Side-chain swaps in an antibody against a fungal MADS-box protein

The target is a MADS-box domain-containing protein from Pleosporales.

Target sequence: MTPTSRQALPHTRSRRAANNNFQKLTKTLHQKLTKLCLEYDTQVYFLAYRNGRFSGFVSANEAGQPWLPPGQETLVGLTHY

Starting antibody Fv, with heavy (HC) and light (LC) chains each numbered sequentially: VH: QVQLVQSGAEVKKPGSSVKVSCKASGGTFRLKLVSWVRQAPGQGLEWMGWIGMKGGRTNYAQKFQGRVIITADESSNTAYMELNSLKSEDTAVYYCAKSYIFYVNGEIIEFFNLLYIWGQGTMVTVSS VL: DIVLTQTPLSLPVSLGDQASISCRSSQSLVLIDGDSVLHWYLQKPGQSPKLLIYKASNRYSGVPDRFSGSGSGTDFTLKISRVEAEDLGVYFCSQGIQGYPVTFGAGTKLELK

A model of the two together, with the target as the first chain:
């Protein structure tokens, strides 16, 4: 017969661990994006969506404002050009 | 290799003004954001402000507000810093530095400025 | 303004020594992504400052791996595992966080005993 099901339903624990891993990986990614900008003169626009929230890392343009890539239609549908 | 080349040393009298230039060399490299920093003899570094090369938006340190004018000539890829009403304590080496500003987006938007390529410096001596 | 306090202000060493320089910020330098935006520069005699370490621990291009940065929040350390003659000069920490002017520490002069 079934032994006691000890699924760790630590939905909270699993979610906390996943959130910690996400934060660590995101921090590392932002450091690499910084390196890309500084060493290869690159403009970056990084945007992530997770659990109903946006987070991003964006380099500034020549006016000191956030750099804006082409609109999504241009990016996704390059065949329009 | 990117180099920032600044104009030569200047000797000025109190009450006068100085204008220092800063130009990137090395092919098609473009200045994007430029900061100005000064260093009095034997002293530390003091940030004066930055400019965006396109549109000319500036941000000045409060200490220099009203005395410093930072300008840009996008067509010549050159930034300028003018300091007015000079006093003997303005004697310093003046550096331009290429800046990078990064925006970090989350529940709020934050940013930081990082200076990473510096010009050779321009000595400005203010004496009677 | 954010004050950066460096210790020591003068650090006499022999070549081959390990060197350690501290920078303490009057306010947290942590951004919403968890990074601390504290940078280190070296100014060799007669030269302009050069970037060594950005965002607390990242070596800039061409910087030898004997340089390492650590710390977060308000307390930061730059270490040199084996000082060489080319490492002599003045070390500055710096920050440029939003809402504040860019500031520098007063500098730490690394010099021969």
């Amino acid at each position: 017969m079934t032994p006691t099901s000890r699924q760790a339903l630590p939905h909270t624990r699993s979610r906390r661990a996943a959130n910690n891993n996400f934060q660590k990986l995101t921090k590392t990614l932002h450091q690499k994006l910084t390196k890309l900008c500084l060493e290869y003169d690159t403009q970056v626009y990084f945007l992530a969506y997770r659990n109903g929230r946006f987070s991003g890392f964006v380099s500034a343009n020549e006016a000191g404002q956030p750099w804006l890539p082409p609109g999504q239609e241009t990016l996704v549908g390059l065949t329009h050009y | 290799q990117v180099q920032l080349v600044q104009s030569g040393a200047e000797v000025k009298k109190p009450g006068s003004s100085v204008k220092v230039s800063c130009k990137a060399s090395g092919g098609t490299f473009r200045l994007k954001l430029v900061s100005w920093v000064r260093q009095a003899p034997g002293q530390g570094l003091e940030w004066m402000g930055w400019i965006g090369m396109k549109g000319g938006r500036t941000n000045y340190a409060q200490k220099f507000q009203g005395r410093v004018i930072i300008t840009a000539d996008e067509s010549s890829n050159t930034a300028y810093m003018e300091l007015n009403s000079l006093k003997s304590e303005d004697t310093a080496v003046y550096y331009c530095a290429k800046s990078y500003i990064f925006y970090v987006n989350g529940e709020i938007i934050e940013f930081f400025n990082l200076l990473y390529i510096w010009g050779q410096g321009t000595m400005v001596t203010v004496s009677s | 303004d954010i004050v950066l306090t460096q210790t020591p202000l003068s650090l006499p060493v022999s070549l081959g020594d390990q060197a350690s320089i501290s920078c303490r910020s009057s306010q947290s330098l942590v951004l919403i992504d968890g990074d601390s935006v504290l940078h280190w520069y070296l100014q060799k005699p007669g030269q302009s400052p050069k970037l060594l370490i950005y965002k607390a621990s990242n070596r800039y291009s061409g910087v030898p791996d004997r340089f390492s940065g650590s710390g977060s929040g308000t307390d930061f350390t730059l270490k040199i595992s084996r000082v060489e003659a080319e490492d002599l000069g003045v070390y500055f920490c710096s920050q440029g966080i939003q809402g504040y002017p860019v500031t520098f520490g007063a500098g730490t002069k690394l010099e021969l005993k």

All structures and binding effects here come from computation, not experiment.

The first mutant is HC Gly106→Phe, in CDR-H3, where the glycine only grazes target Phe54 and Ser55. The score is essentially unchanged, so the starting sequence remains the working design, the best so far and the base for each new mutant. The ring settles against target Ser55, which suggests room for bulk but little reward for it.

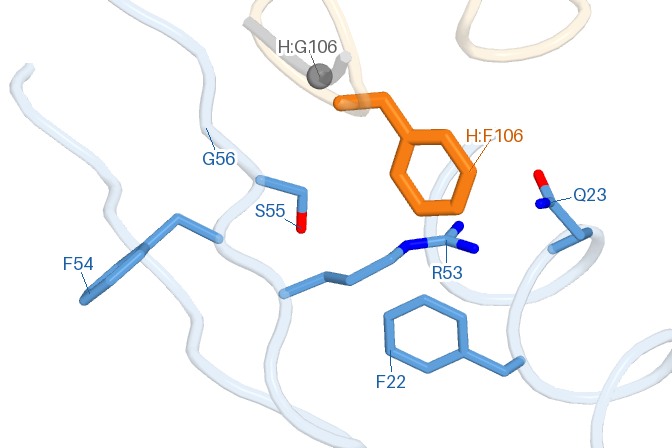
HC Gly106→Phe near target Phe54 and Ser55, with the old side chain gray, the new one orange and target residues blue. Only one of the repeated predictions is pictured each time, with dashes for its possible hydrogen bonds; a bond that most other predictions lack is treated as absent in the text.

LC Gly34→Val replaces a CDR-L1 glycine that brushes target Lys27. This mutant scores below the working design. Valine packs against target Thr26 and Lys27, but the loop's contacts shift: LC Asp33 gives up target His30 to LC Ile32 and Asp35. A side chain branched so near the backbone may distort the loop.

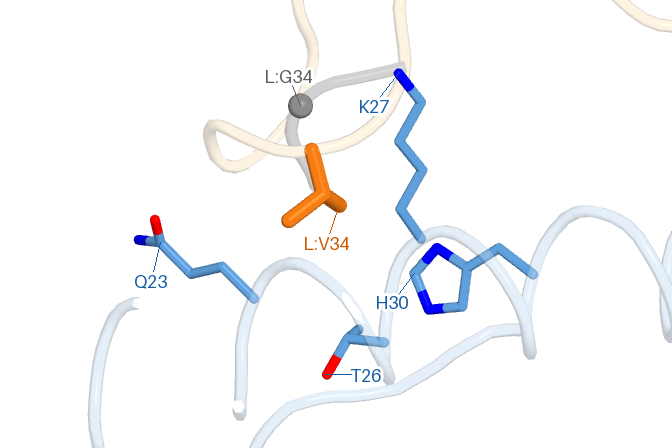
LC Gly34→Val beside target Thr26, Lys27 and His30.

Next comes HC Phe102→Glu + LC Asp35→Pro. The phenylalanine lies against target Thr34, Cys37, Leu38, Phe57 and Ser59, between a helix and a strand, while the aspartate touches target Lys27 and hydrogen-bonds to Gln31. The pair scores level with the working design and is not kept. Glutamate hydrogen-bonds to target Thr34 and still meets Phe57, and proline hardly reaches Gln31. The contacts do not explain why so much lost packing costs so little.

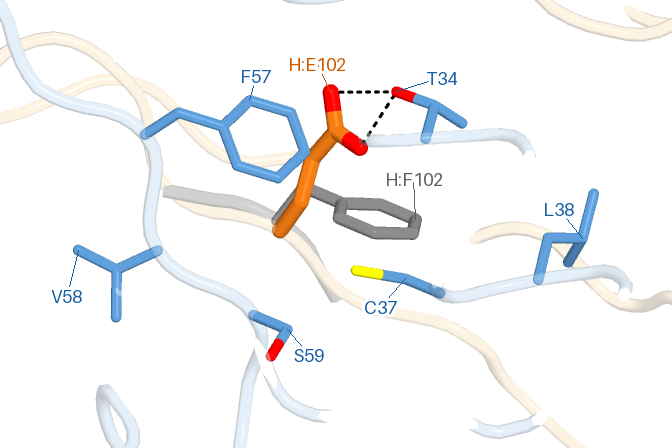
HC Phe102→Glu among target Thr34, Cys37, Leu38 and Phe57.

In CDR-L2, LC Arg59→Lys alters a residue in marginal contact with target Glu39. The modelled interface is no better or worse. Lysine makes no steady target contact, and elsewhere one hydrogen bond is lost and another gained. A conservative swap at the rim probably has little to disturb.

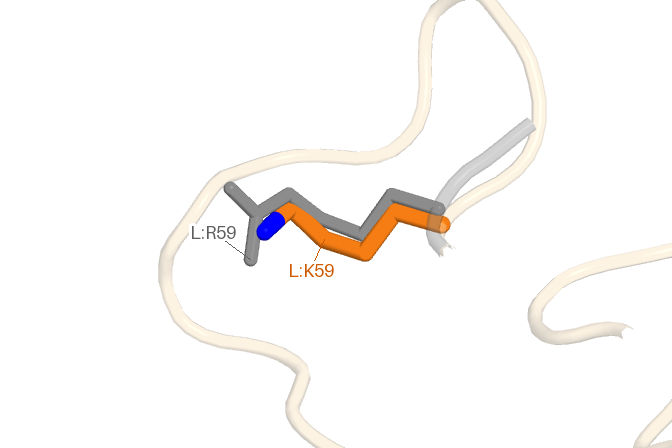
LC Arg59→Lys, with no target residue close enough to be drawn.

LC Asp35→Ser shortens the side chain that meets target Lys27 and Gln31. The score barely moves. Serine keeps the Lys27 contact and drops the hydrogen bond to Gln31, so the aspartate's charge and bond seem to bring little net benefit.

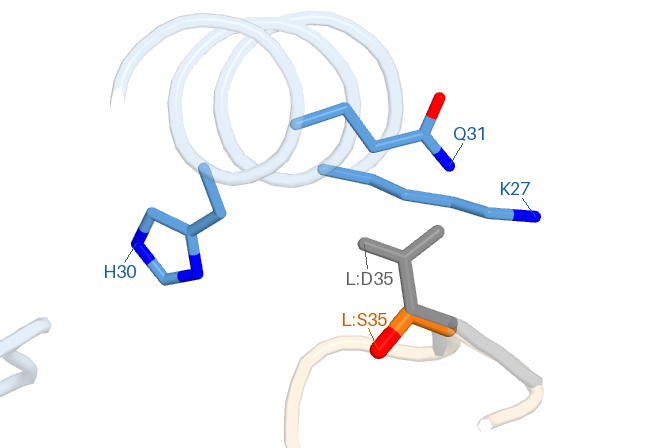
LC Asp35→Ser beside target Lys27 and Gln31.

HC Tyr103→Arg changes a well-connected CDR-H3 residue. The tyrosine pairs backbone to backbone with target Val58, rests on Val58, Ala60, Gln65 and Pro66, and hydrogen-bonds to the backbone of Gly64. The modelled interface deteriorates sharply. Arginine only skims target Phe57 and Val58, and the backbone pairing is gone. A long, charged side chain may fit this largely nonpolar patch so poorly that it pulls the main chain away.

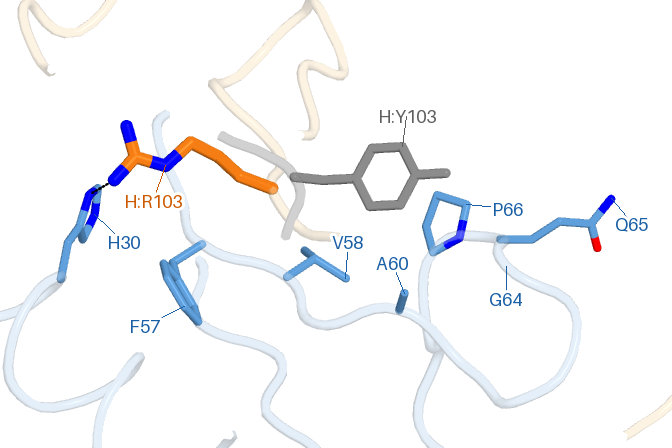
HC Tyr103→Arg near target Phe57, Val58, Ala60 and Pro66.

HC Phe29→Leu + HC Phe102→Leu removes two rings, one in CDR-H1 against target Asp41 and one between the target's helix and strand. The mutant is inferior by the score. HC Leu29 scarcely reaches Asp41, and HC Leu102 loses target Leu38 while keeping its other partners. Thinner packing is a plausible cause, but neither swap can be blamed individually.

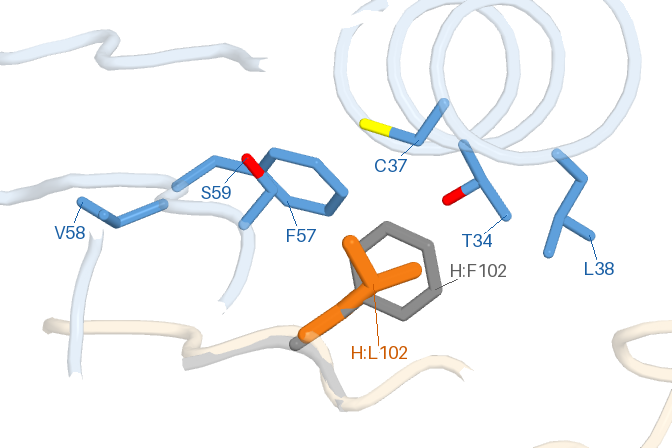
HC Phe102→Leu among target Thr34, Cys37, Leu38 and Phe57.

With HC Tyr103→His, a smaller ring replaces the one spanning target Val58, Ala60, Gln65 and Pro66. It scores below the working design. Histidine keeps the backbone pairing and most of the packing, but loses target Gln65 and the bond to Gly64. Its polar ring may be a poor match for the nonpolar surface it still covers.

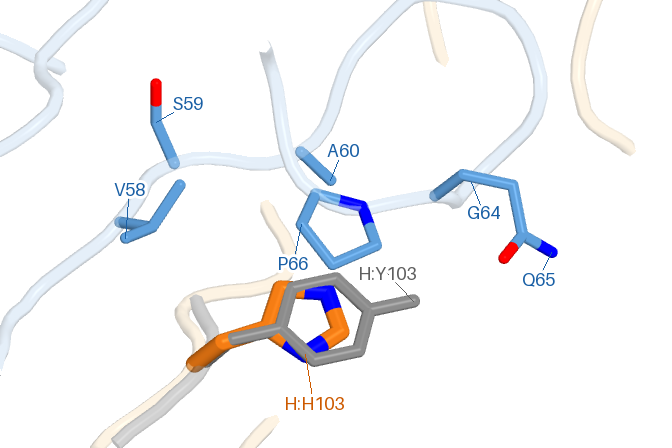
HC Tyr103→His beside target Val58, Ala60, Gly64 and Pro66.

LC Asp35→Asn turns the acid facing target Lys27 and Gln31 into an amide. The modelled interface improves, and this mutant becomes the working design. Asparagine retains the Gln31 hydrogen bond and adds one to the backbone of target Lys27. Its amide can donate a hydrogen to a backbone carbonyl, which aspartate and proline cannot do and serine may be too short to do here.

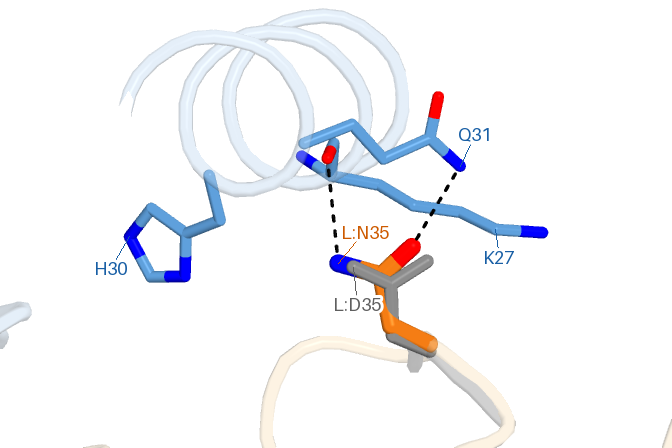
LC Asp35→Asn beside target Lys27, His30 and Gln31.

In the same loop, LC Asp33→Thr replaces a residue that touches target His30 and hydrogen-bonds to it. The result is far inferior by the score. Threonine still touches the histidine without bonding to it, and HC Phe102 loses target Ser59. A carboxylate is a good partner for histidine, and this pairing probably helps anchor the loop.

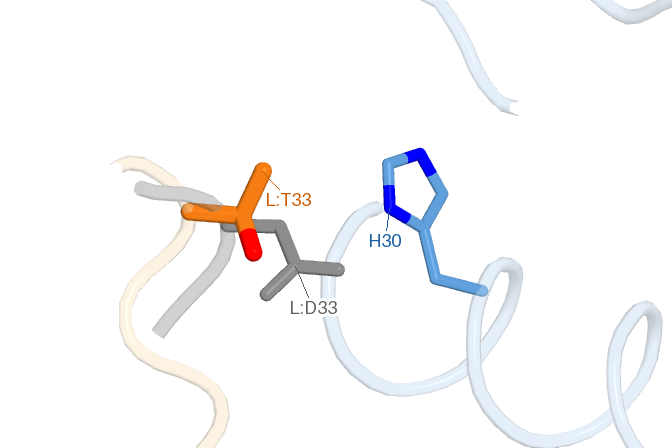
LC Asp33→Thr beside target His30.

HC Tyr103→Ser strips away the ring that covers target Val58, Ala60, Gln65 and Pro66. The mutant scores about the same as the working design and is set aside. Serine keeps only the backbone pairing with Val58, while LC Asn35 and Lys55 gain contacts with target Gln31. The ring therefore looks dispensable. Perhaps a small residue avoids the mismatch of arginine or histidine, though the contacts do not settle this.

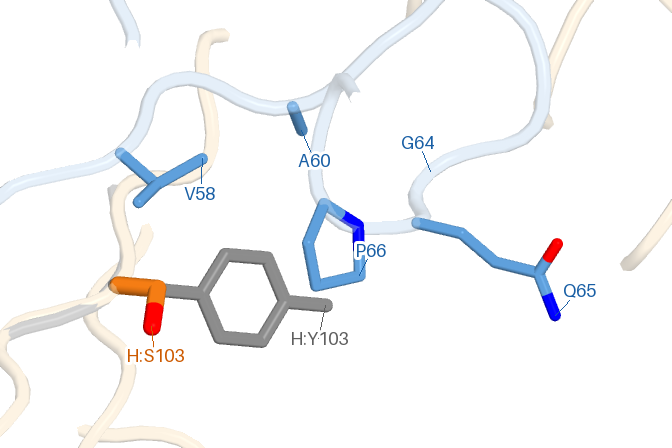
HC Tyr103→Ser near target Val58, Ala60 and Pro66.

The framework swap LC Tyr54→Asn affects a ring that lies along target Thr34, Lys35 and Leu38 and, in the working design, hydrogen-bonds to Glu39. The modelled interface deteriorates. Asparagine barely reaches the helix, and LC Tyr60 also loses target Glu39. New bonds from LC Lys55 and Asn58 to the target backbone apparently fail to make up the difference.

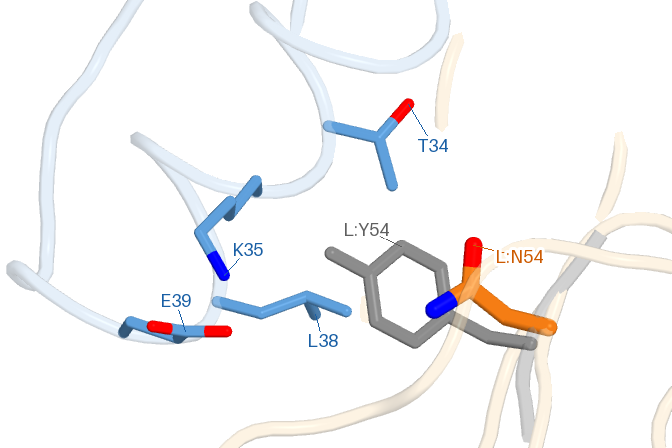
LC Tyr54→Asn facing target Thr34, Lys35, Leu38 and Glu39.

HC Tyr100→His + LC Gly34→Lys alters both chains. The tyrosine touches target Cys37, Leu38, Ser59 and Ala60 and bonds to the backbone of Thr42, whereas the glycine just brushes target Lys27. This mutant is superior by the score, and both swaps enter the working design. Histidine keeps Leu38, Ser59 and Ala60, and lysine lightly touches target Gln23 and Lys27. These contacts offer no clear reason for the gain, and the credit cannot be divided.

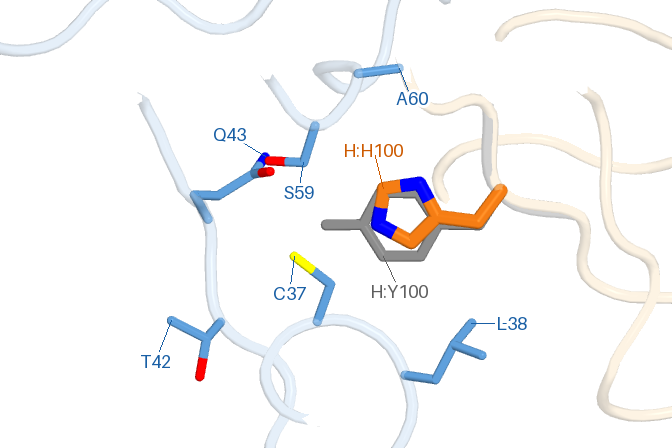
HC Tyr100→His among target Cys37, Leu38, Thr42 and Ser59.

HC Tyr103→Trp + HC Tyr116→Lys changes the ring over target Val58, Ala60, Gln65 and Pro66, and another resting on target Leu38. The score holds steady, and neither swap is kept. Tryptophan preserves the backbone pairing and adds target Ser59 but loses the Gly64 bond, while lysine touches Leu38 and bonds to its backbone. HC His100 and Ile101 lose some packing, so gains and losses may cancel.

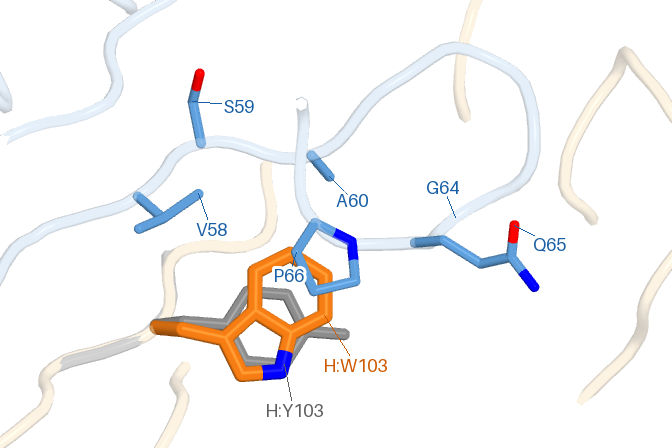
HC Tyr103→Trp over target Val58, Ser59, Ala60 and Pro66.

HC Asn105→Ile acts on a CDR-H3 residue that touches target Gly56 and pairs with its backbone. It scores above the working design and is carried forward. Isoleucine keeps the pairing and adds packing on target Leu47 and Ser55, while LC Asn35 and Lys55 gain contacts with target Gln31. A branched hydrocarbon side chain favors strand geometry and can cover a leucine, which likely explains the benefit.

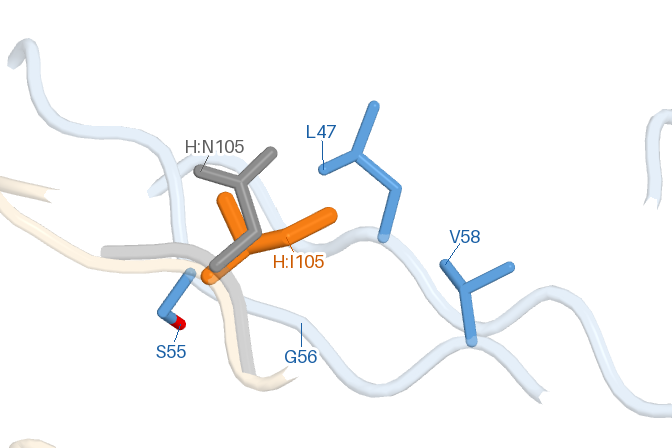
HC Asn105→Ile beside target Leu47, Ser55 and Gly56.

Next door, HC Val104→Lys replaces a side chain resting on target Phe57. The mutant falls below the working design in score. Lysine still touches Phe57, but LC Lys55 loses a hydrogen bond to target Gln31. A long, charged residue may be awkward to accommodate beside that ring.

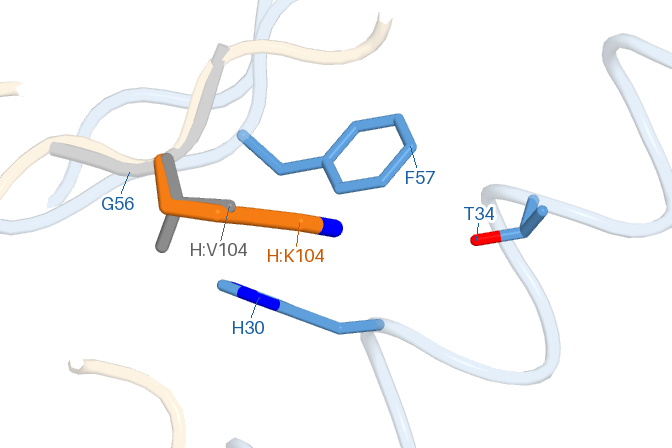
HC Val104→Lys near target His30, Thr34 and Phe57.

LC Tyr54→Asp puts an acid in place of the ring contacting target Thr34, Lys35, Leu38 and Glu39. The score shows no real change, and tyrosine stays. Like asparagine, aspartate hardly touches the helix, but this time LC Asn58 bonds to target Lys35. That bond, or attraction between the acid and the lysine, might offset the lost ring, although the two swaps were made in different working designs.

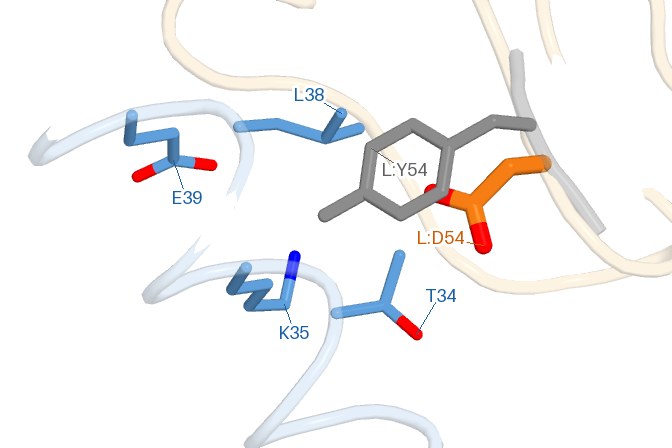
LC Tyr54→Asp facing target Thr34, Lys35, Leu38 and Glu39.

HC Val104→Ala trims the side chain on target Phe57. The modelled interface comes out about equal, and valine stays. Alanine leaves Phe57 and only grazes target Gly56, and LC Lys55 again loses its bonding to target Gln31. That loss is thus unlikely to explain the lysine result alone, and the position seems to tolerate shrinking better than added length and charge.

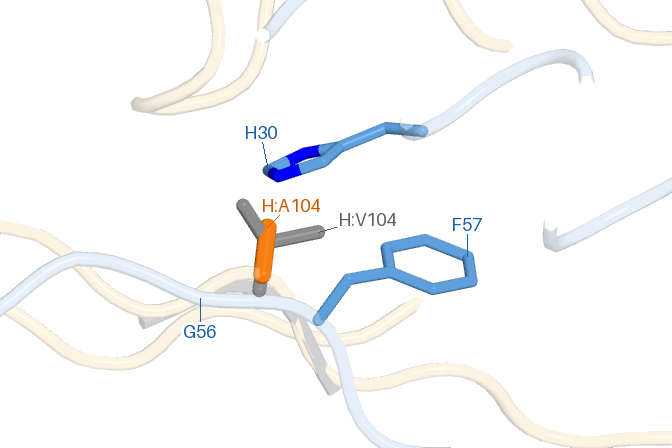
HC Val104→Ala near target Gly56 and Phe57.

The best design overall carries HC Tyr100→His + HC Asn105→Ile + LC Gly34→Lys + LC Asp35→Asn. It scores far above the start, and its interface is predicted with confidence.

Final sequence: VH: QVQLVQSGAEVKKPGSSVKVSCKASGGTFRLKLVSWVRQAPGQGLEWMGWIGMKGGRTNYAQKFQGRVIITADESSNTAYMELNSLKSEDTAVYYCAKSHIFYVIGEIIEFFNLLYIWGQGTMVTVSS VL: DIVLTQTPLSLPVSLGDQASISCRSSQSLVLIDKNSVLHWYLQKPGQSPKLLIYKASNRYSGVPDRFSGSGSGTDFTLKISRVEAEDLGVYFCSQGIQGYPVTFGAGTKLELK

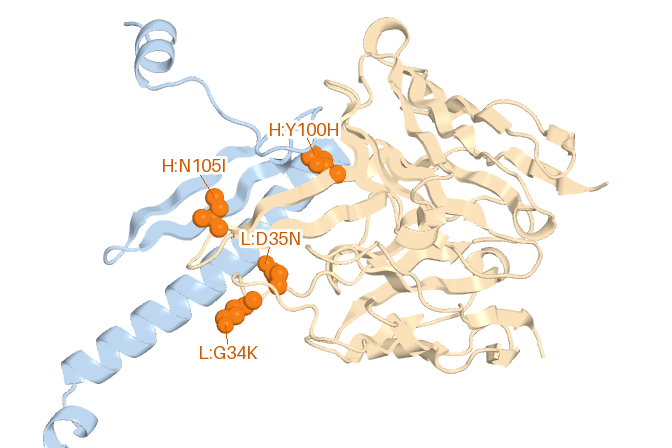
The whole final complex, with the target pale blue, the antibody pale orange and side chains that differ from the start as orange spheres.

The predictions favor a CDR-H3 that runs along the target's strand, with HC positions 101, 103 and 105 pairing with the backbones of target Ala60, Val58 and Gly56. They favor isoleucine at HC 105, reaching target Leu47, and a small nonpolar residue at HC 104. Tyrosine suits HC 103, with serine tolerated and tryptophan tolerated in a paired swap. HC Phe102 bridges strand and helix, though its own worth is never isolated. Salt bridges from HC Lys32 to target Asp41 and HC Glu107 to target Arg53 are present but untested.

Along the target's helix, the predictions favor well-placed hydrogen bonds: aspartate at LC 33 for His30, and asparagine at LC 35 for Gln31 and the Lys27 backbone. Tyrosine at LC 54 covers target Thr34, Lys35 and Leu38, though aspartate does about as well. HC His100 and LC Lys34 are supported only as a pair. The models argue most strongly against arginine at HC 103 and threonine at LC 33, and also against histidine at HC 103, lysine at HC 104, valine at LC 34, asparagine at LC 54, and leucine at HC 29 and 102 together.